User: What chemical problem does this site on the DUF5615 domain-containing protein from unclassified Candidatus Rokubacteria pose for a nanobody?

Target: MPDDLVFAKAVAEERIVLTFDLDFGDLAALVRGQPARVTLFRLRNARRAHVVERLSAVLSASAAALERPVVVIVEDTRHRIRHLPIGGG

Starting nanobody: QVQLVESGGGSVQAGGSLRLSCAASGSDEDVFIDGWYRQAPGKQRELVAAIDFLGNPNYADFVKGRFTISRDNAKNTVYLQMNSLKPEDTAVYYCKAYSFDFYDGPYAYSYWGQGTQVTVSS

Model: The nanobody must cover hydrophobic side chains on helices and a strand while satisfying the backbone groups and charges around them. Initially, its CDR3 pairs with the target's strand at Ile16 and Leu18, CDR1 and CDR2 meet the helix around target Ser56, and salt bridges reach target Arg48 and Glu67. Numbering is sequential along each chain, without an antibody scheme. All structures and binding changes here are predictions, not measurements.

User: Does binding get worse or better with the nanobody's Ile51Asn change?

Model: Much worse, most likely. This CDR2 isoleucine only grazes target Ser60, and the variant has no reliable binding pose. So slight a contact explains little; a polar side chain may instead disturb the nanobody's own hydrophobic packing.

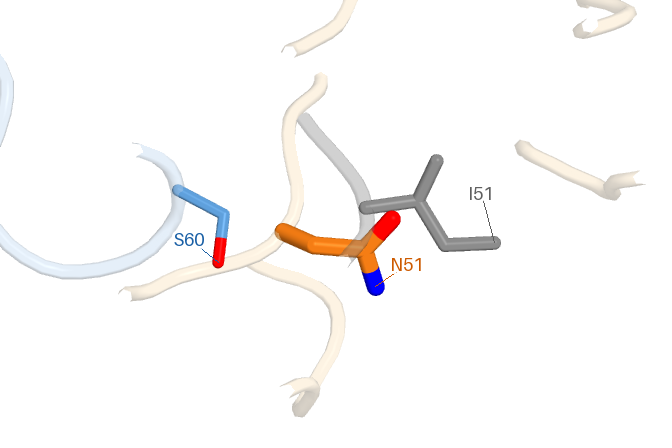
Ile51Asn near target Ser60, overlaid on the earlier pose, with the old side chain gray, the new one orange and target residues blue. In every panel, a dashed line is a polar contact in that particular model; some don't hold up in repeat predictions, and the text doesn't count them.

User: Would you keep Asp52Leu or drop it?

Model: Drop it; predicted binding suffers. The CDR2 aspartate rests against target Ser56 and Ala57, and with leucine the nanobody cannot be placed with confidence. A larger, nonpolar side chain may suit this partly polar spot poorly.

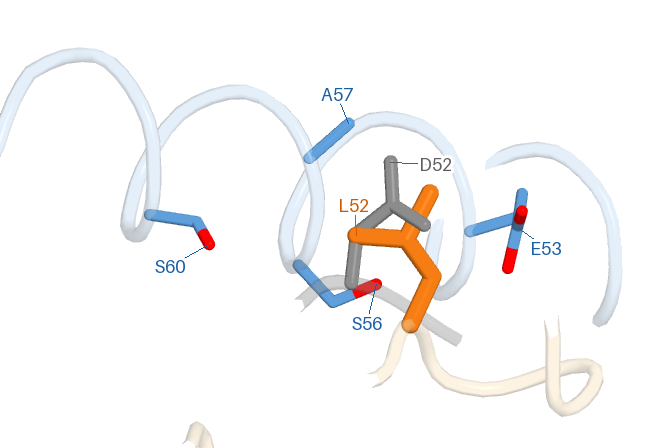
Asp52Leu with target Glu53, Ser56, Ala57 and Ser60.

User: Would Tyr98Phe/Asp101Phe/Tyr107Ile bind any differently from the current lead?

Model: Yes, more weakly, by prediction. In CDR3, Tyr98 touches target Leu59 and Asp101 has no lasting partner. Tyr107 hydrogen-bonds to the target's Val6 backbone and lies against Val6, Lys9, Ala10, Arg15 and Val17. Isoleucine lacks its ring and hydroxyl, a plausible cost, but the new pose is uncertain and no single change can be blamed.

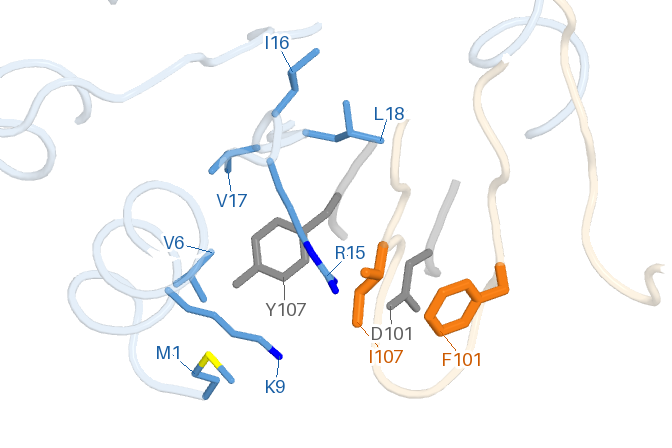
Tyr107Ile and Asp101Phe overlaid on the earlier pose, with target residues including Val6, Lys9, Arg15 and Val17.

User: Is Ala108Pro worse or better?

Model: Far worse, most likely. Ala108 in CDR3 makes a backbone hydrogen bond with target Ile16, while the variant finds no dependable pose. Proline has no amide hydrogen to donate and constrains the backbone, so it probably breaks the strand pairing.

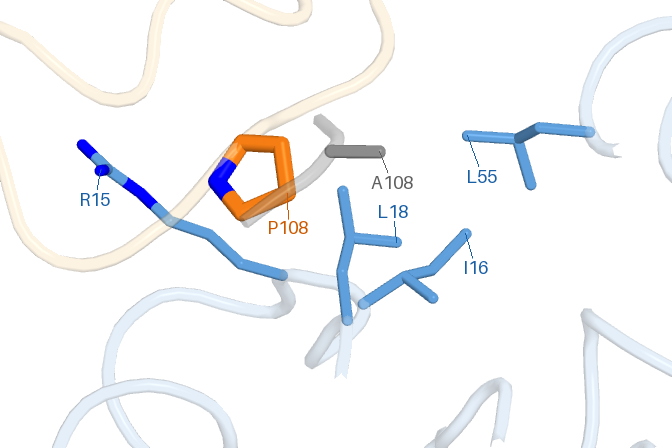
Ala108Pro overlaid on the earlier pose, with target Arg15, Ile16, Leu18 and Leu55.

User: Should Pro106Leu be kept or dropped?

Model: Keep it; predicted binding improves, making this the current lead. Both residues at this CDR3 position touch target Leu18 and hydrogen-bond with its backbone, so the contacts don't explain the gain. Leucine may let the backbone settle more comfortably along the strand.

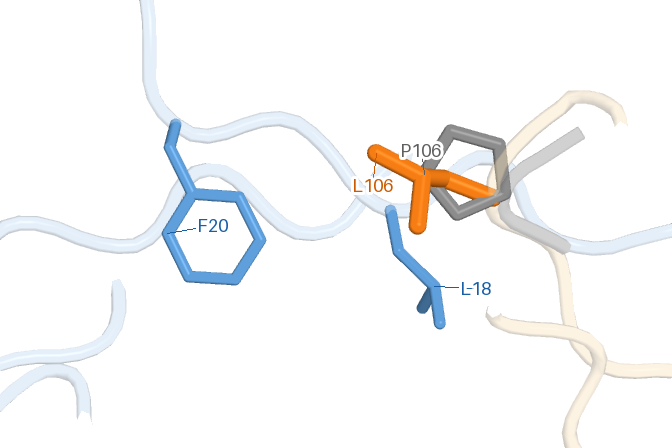
Pro106Leu with target Leu18 and Phe20.

User: Does adding Gly105Asp make a difference?

Model: Yes, binding is expected to weaken. The CDR3 glycine brushes target Val6, whereas aspartate finds no regular partner. Nanobody Ala108 gains contact with target Leu18, but Leu106 stops nestling against it, and Phe102 leaves target Arg48. The loop may need glycine's flexibility, and the lead retains it.

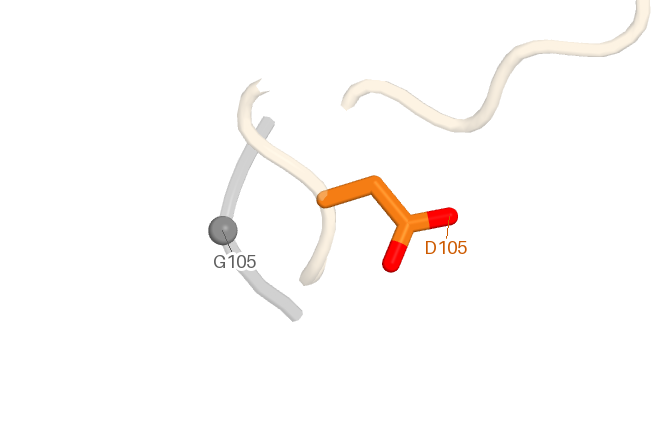
Gly105Asp, with the old binder overlaid on the new pose and no target residue close enough to draw.

User: Does binding get worse or better with Asp52Thr/Phe53Trp/Tyr98Ile?

Model: Much worse, most likely. In the current lead, Asp52 meets target Ser56 and Ala57, Phe53 lies on target Val52 and Ser56 with a backbone hydrogen bond to the latter, and Tyr98 meets target Leu59. No trustworthy pose emerges after all are reshaped, and their separate effects are unknown.

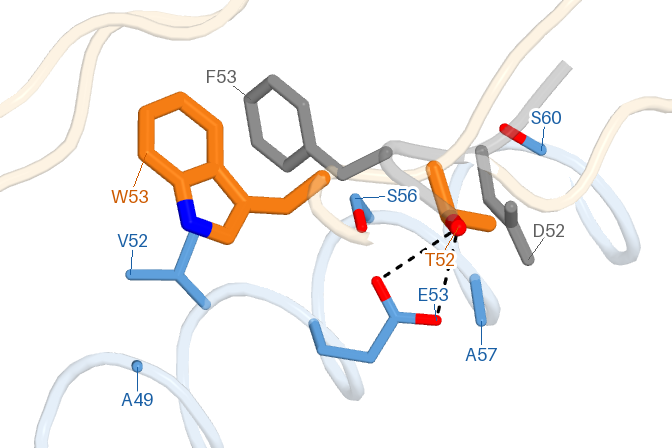
Asp52Thr and Phe53Trp with target residues including Val52, Ser56 and Ala57.

User: Would you keep Asp52Thr/Leu54Asn/Tyr107Trp?

Model: Drop it; predicted binding suffers. Besides replacing Asp52, it alters Leu54, which touches target Glu53, and enlarges Tyr107, here resting on target Arg15 and Val17. The resulting pose is uncertain. Asp52Thr is shared with the previous variant, which makes it a suspect without isolating it.

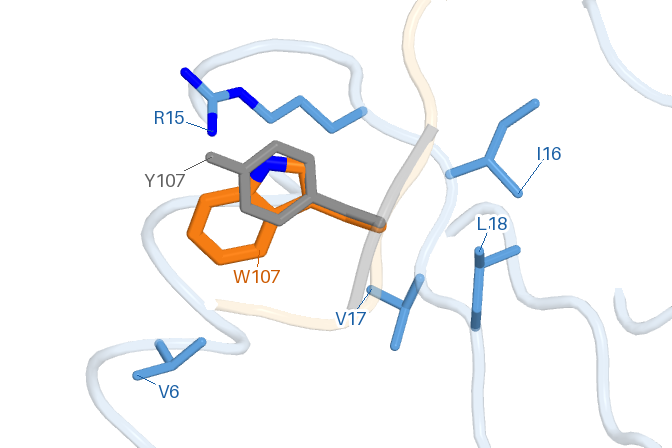
Tyr107Trp with target Val6, Arg15, Ile16, Val17 and Leu18.

User: Would Asn58Phe bind any differently?

Model: No, essentially no differently in the prediction, so the lead stands. This CDR2 asparagine hydrogen-bonds to the target's Ser60 backbone and touches Ala61. Phenylalanine gives up the bond and leans on both residues, apparently an even trade.

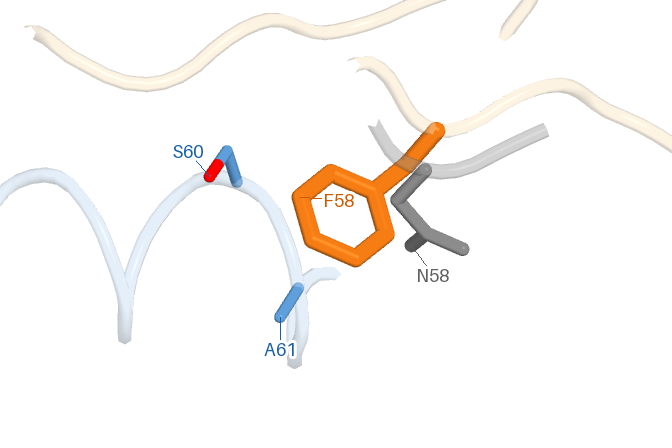
Asn58Phe with target Ser60 and Ala61.

User: Is Phe53Leu/Phe102Pro/Tyr103Phe worse or better?

Model: Most likely neither, and it is not carried forward. Leu53 preserves the contacts with target Val52 and Ser56. In CDR3, Pro102 retains target Val51 and Val52 but loses Leu18 and Arg48, while Phe103 settles on Arg48, which tyrosine only skims. Elsewhere, the nanobody gains contacts with target Ser60 and Ala63, and its Leu106 packs less against target Leu18. Gains and losses may cancel.

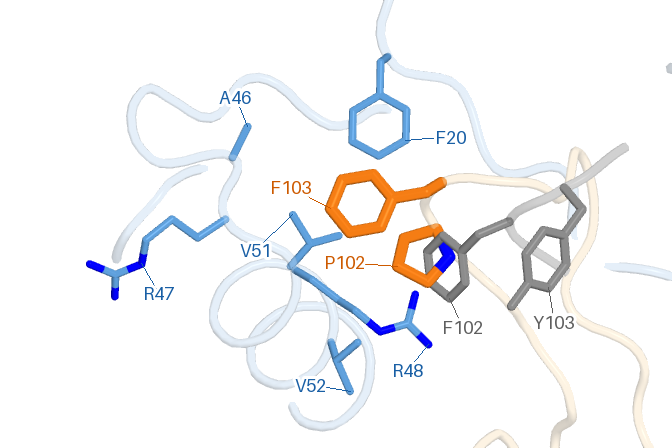
Phe102Pro and Tyr103Phe, with the old binder overlaid on the new pose, near target residues including Arg48, Val51 and Val52.

User: Would you keep Asp52Met or drop it?

Model: Drop it; predicted binding suffers badly. Aspartate's fit against target Ser56 and Ala57 gives way to an unreliable pose. Leucine and methionine each do harm alone, and both threonine variants fare poorly, so the short carboxylate may matter, perhaps by shaping CDR2.

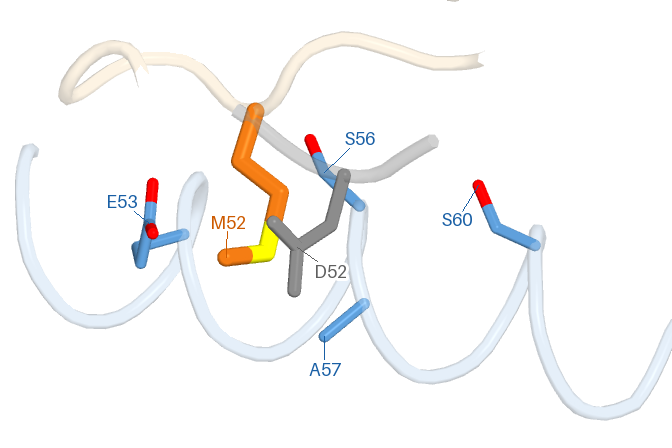
Asp52Met with target Glu53, Ser56, Ala57 and Ser60.

User: Would Phe32Trp bind any differently from the current lead?

Model: Yes, far more weakly, by prediction. This CDR1 phenylalanine sits against target Ser56 and Leu59, and the variant has no convincing pose. Tryptophan's broad, rigid double ring may be hard to accommodate beside the helix.

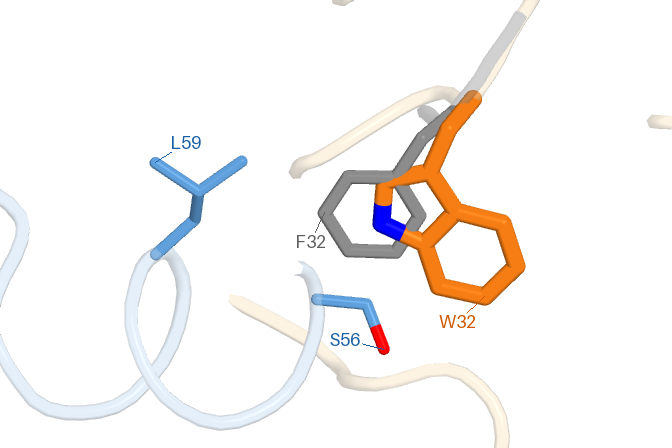
Phe32Trp with target Ser56 and Leu59.

User: Is Phe32Tyr worse or better?

Model: Most likely neither, so the lead is unchanged. Tyrosine keeps the contacts with target Ser56 and Leu59 and adds a hydrogen bond to the Ser56 backbone. That bond may only repay the cost of taking the hydroxyl out of water.

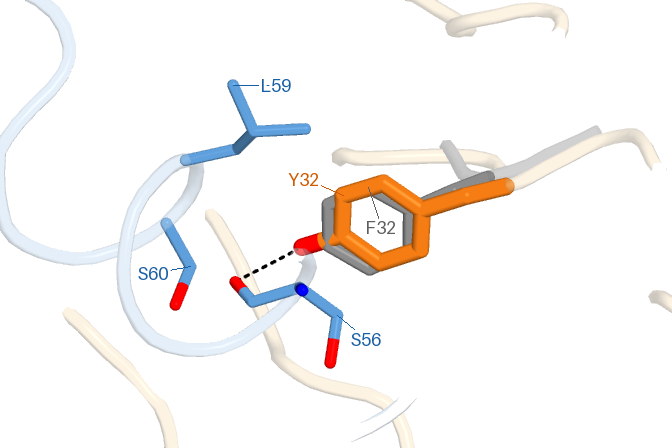
Phe32Tyr with target Ser56, Leu59 and Ser60.

User: Should Phe32Arg/Ile33Val/Ala108Val be kept or dropped?

Model: Keep it; predicted binding improves, and it becomes the current lead. Arg32 gives up phenylalanine's contacts, but Val33 meets target Ser56, Leu59 and Ser60, where isoleucine has no steady hold. Val108 preserves the backbone bond to target Ile16 and adds packing against Ile16, Leu18, Leu55 and Leu59. Valine favors strands and plausibly fills that hydrophobic patch better than alanine, though no change can be credited alone.

Nanobody Val31, Tyr37 and Leu47 also reach target Val52, Glu67 and Ala63, respectively, while some CDR2 packing and the salt bridge from nanobody Asp30 to target Arg48 are lost.

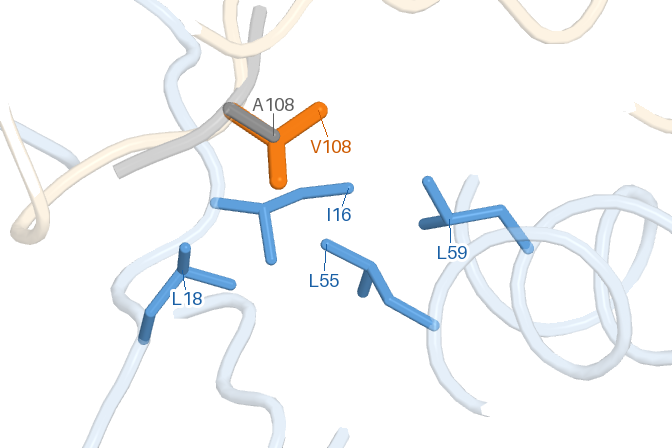
Ala108Val with target Ile16, Leu18, Leu55 and Leu59.

User: Does adding Leu54Ser make a difference?

Model: Yes, binding is expected to strengthen, so this is now the current lead. The CDR2 leucine hardly reaches target Glu53, and serine has no consistent partner. Elsewhere, Asp30 regains its bridge to target Arg48 and Val31 adds target Leu55 and Ser56, while Ala50 leaves target Ser60 and Phe53 loses its bond to target Ser56. A small polar residue may suit this apparently exposed position and let the loops resettle.

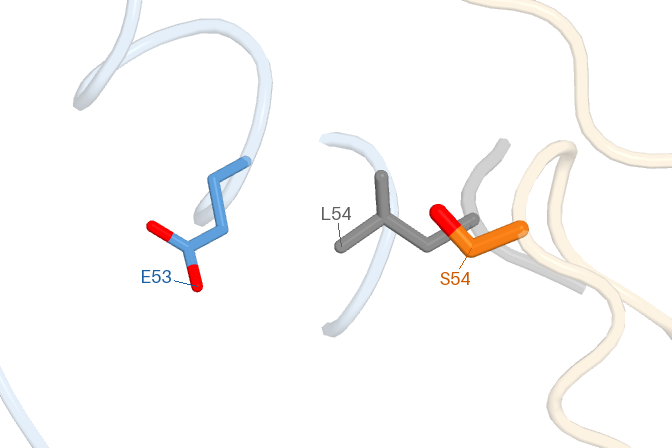
Leu54Ser with target Glu53.

User: Is Asp34Met worse or better?

Model: Most likely neither, and the lead stays. Neither side chain at this CDR1 position steadily engages the target. Nanobody Asn58 gains a hydrogen bond and packing with target Ala61, perhaps offsetting the lost links from Asp30 to target Arg48 and from Tyr98 to target Glu67.

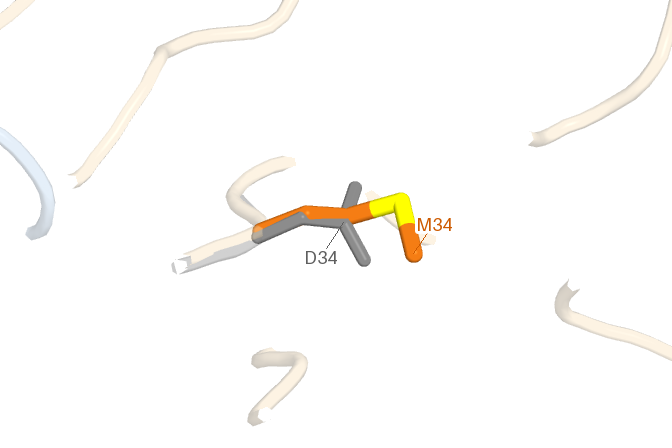
Asp34Met, with no target residue close enough to draw.

User: Would you keep Val31Ile/Tyr98Leu/Asp104Gly?

Model: Drop it; predicted binding suffers greatly. In the lead, Val31 fits against target Val52, Leu55 and Ser56, Tyr98 covers target Ile16 and Leu59 and hydrogen-bonds to Glu67, and Asp104 has no fixed partner. The variant cannot be placed reliably. Leucine cannot supply tyrosine's hydrogen bond, but the other changes may contribute.

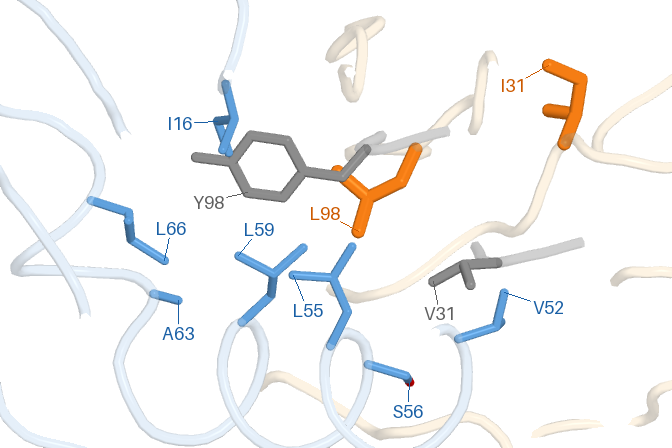
Tyr98Leu and Val31Ile with target residues including Ile16, Val52, Leu55, Ser56 and Leu59.

User: Would Val31Ile alone bind any differently from the current lead?

Model: Yes, more weakly, by prediction, so valine stays. Isoleucine in this CDR1 position keeps target Val52 but loses Leu55 and Ser56. The links from Asp30 to target Arg48 and Tyr98 to target Glu67 also go, although Ala50 and Phe53 recover their contacts. An extra carbon may disturb a snug fit. The milder loss suggests that Tyr98Leu, Asp104Gly or both add to the previous variant's decline.

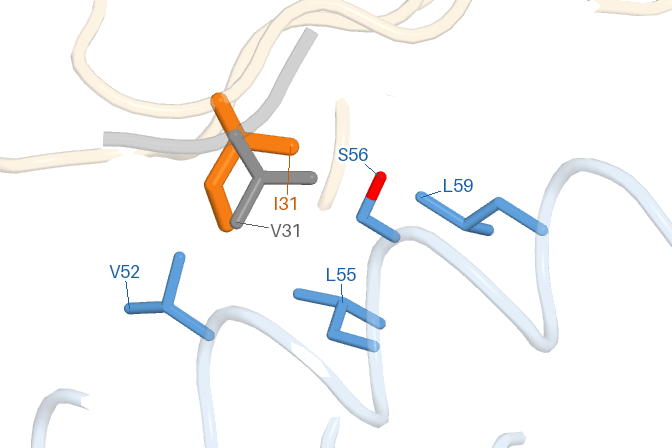
Val31Ile with target Val52, Leu55, Ser56 and Leu59.

User: Which design is best overall, and what does this target want?

Model: The best carries Phe32Arg/Ile33Val/Leu54Ser/Pro106Leu/Ala108Val. It is predicted to bind far better than the start, with a confidently modelled interface.

Final nanobody: QVQLVESGGGSVQAGGSLRLSCAASGSDEDVRVDGWYRQAPGKQRELVAAIDFSGNPNYADFVKGRFTISRDNAKNTVYLQMNSLKPEDTAVYYCKAYSFDFYDGLYVYSYWGQGTQVTVSS

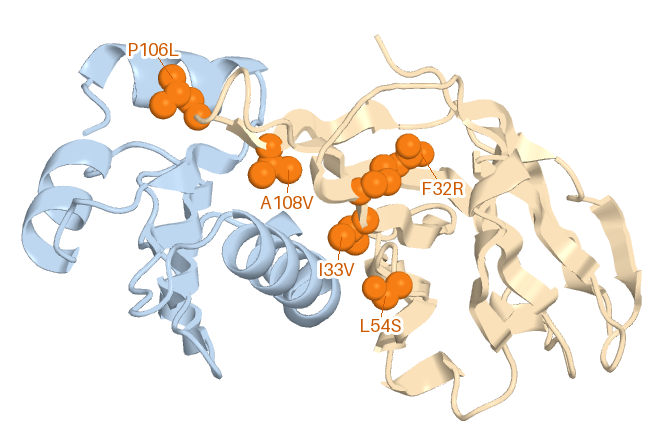
The final complex, with the target pale blue, the binder pale orange and side chains that differ from the start as orange spheres.

The predictions favor a CDR3 that pairs with the target's strand, with Leu106 bonded to target Leu18 and Val108 to target Ile16, beside a flexible Gly105. They favor compact hydrophobic side chains, the nanobody's Val31, Val33 and Val108, against the surface around target Leu55 and Leu59, with Phe100 and Phe102 extending the cover toward target Val51 and Val52. Tyr98 and Tyr107 supply both packing and hydrogen bonds, though neither is ever changed alone. At the edges, Asp30 and Lys96 complement target Arg48 and Glu67, and CDR2 does best with Ile51, Asp52 and a small polar Ser54.

They disfavor proline at nanobody position 108, aspartate at 105, asparagine at 51, longer nonpolar side chains at 52, tryptophan at 32 and even the modest extra bulk of isoleucine at 31.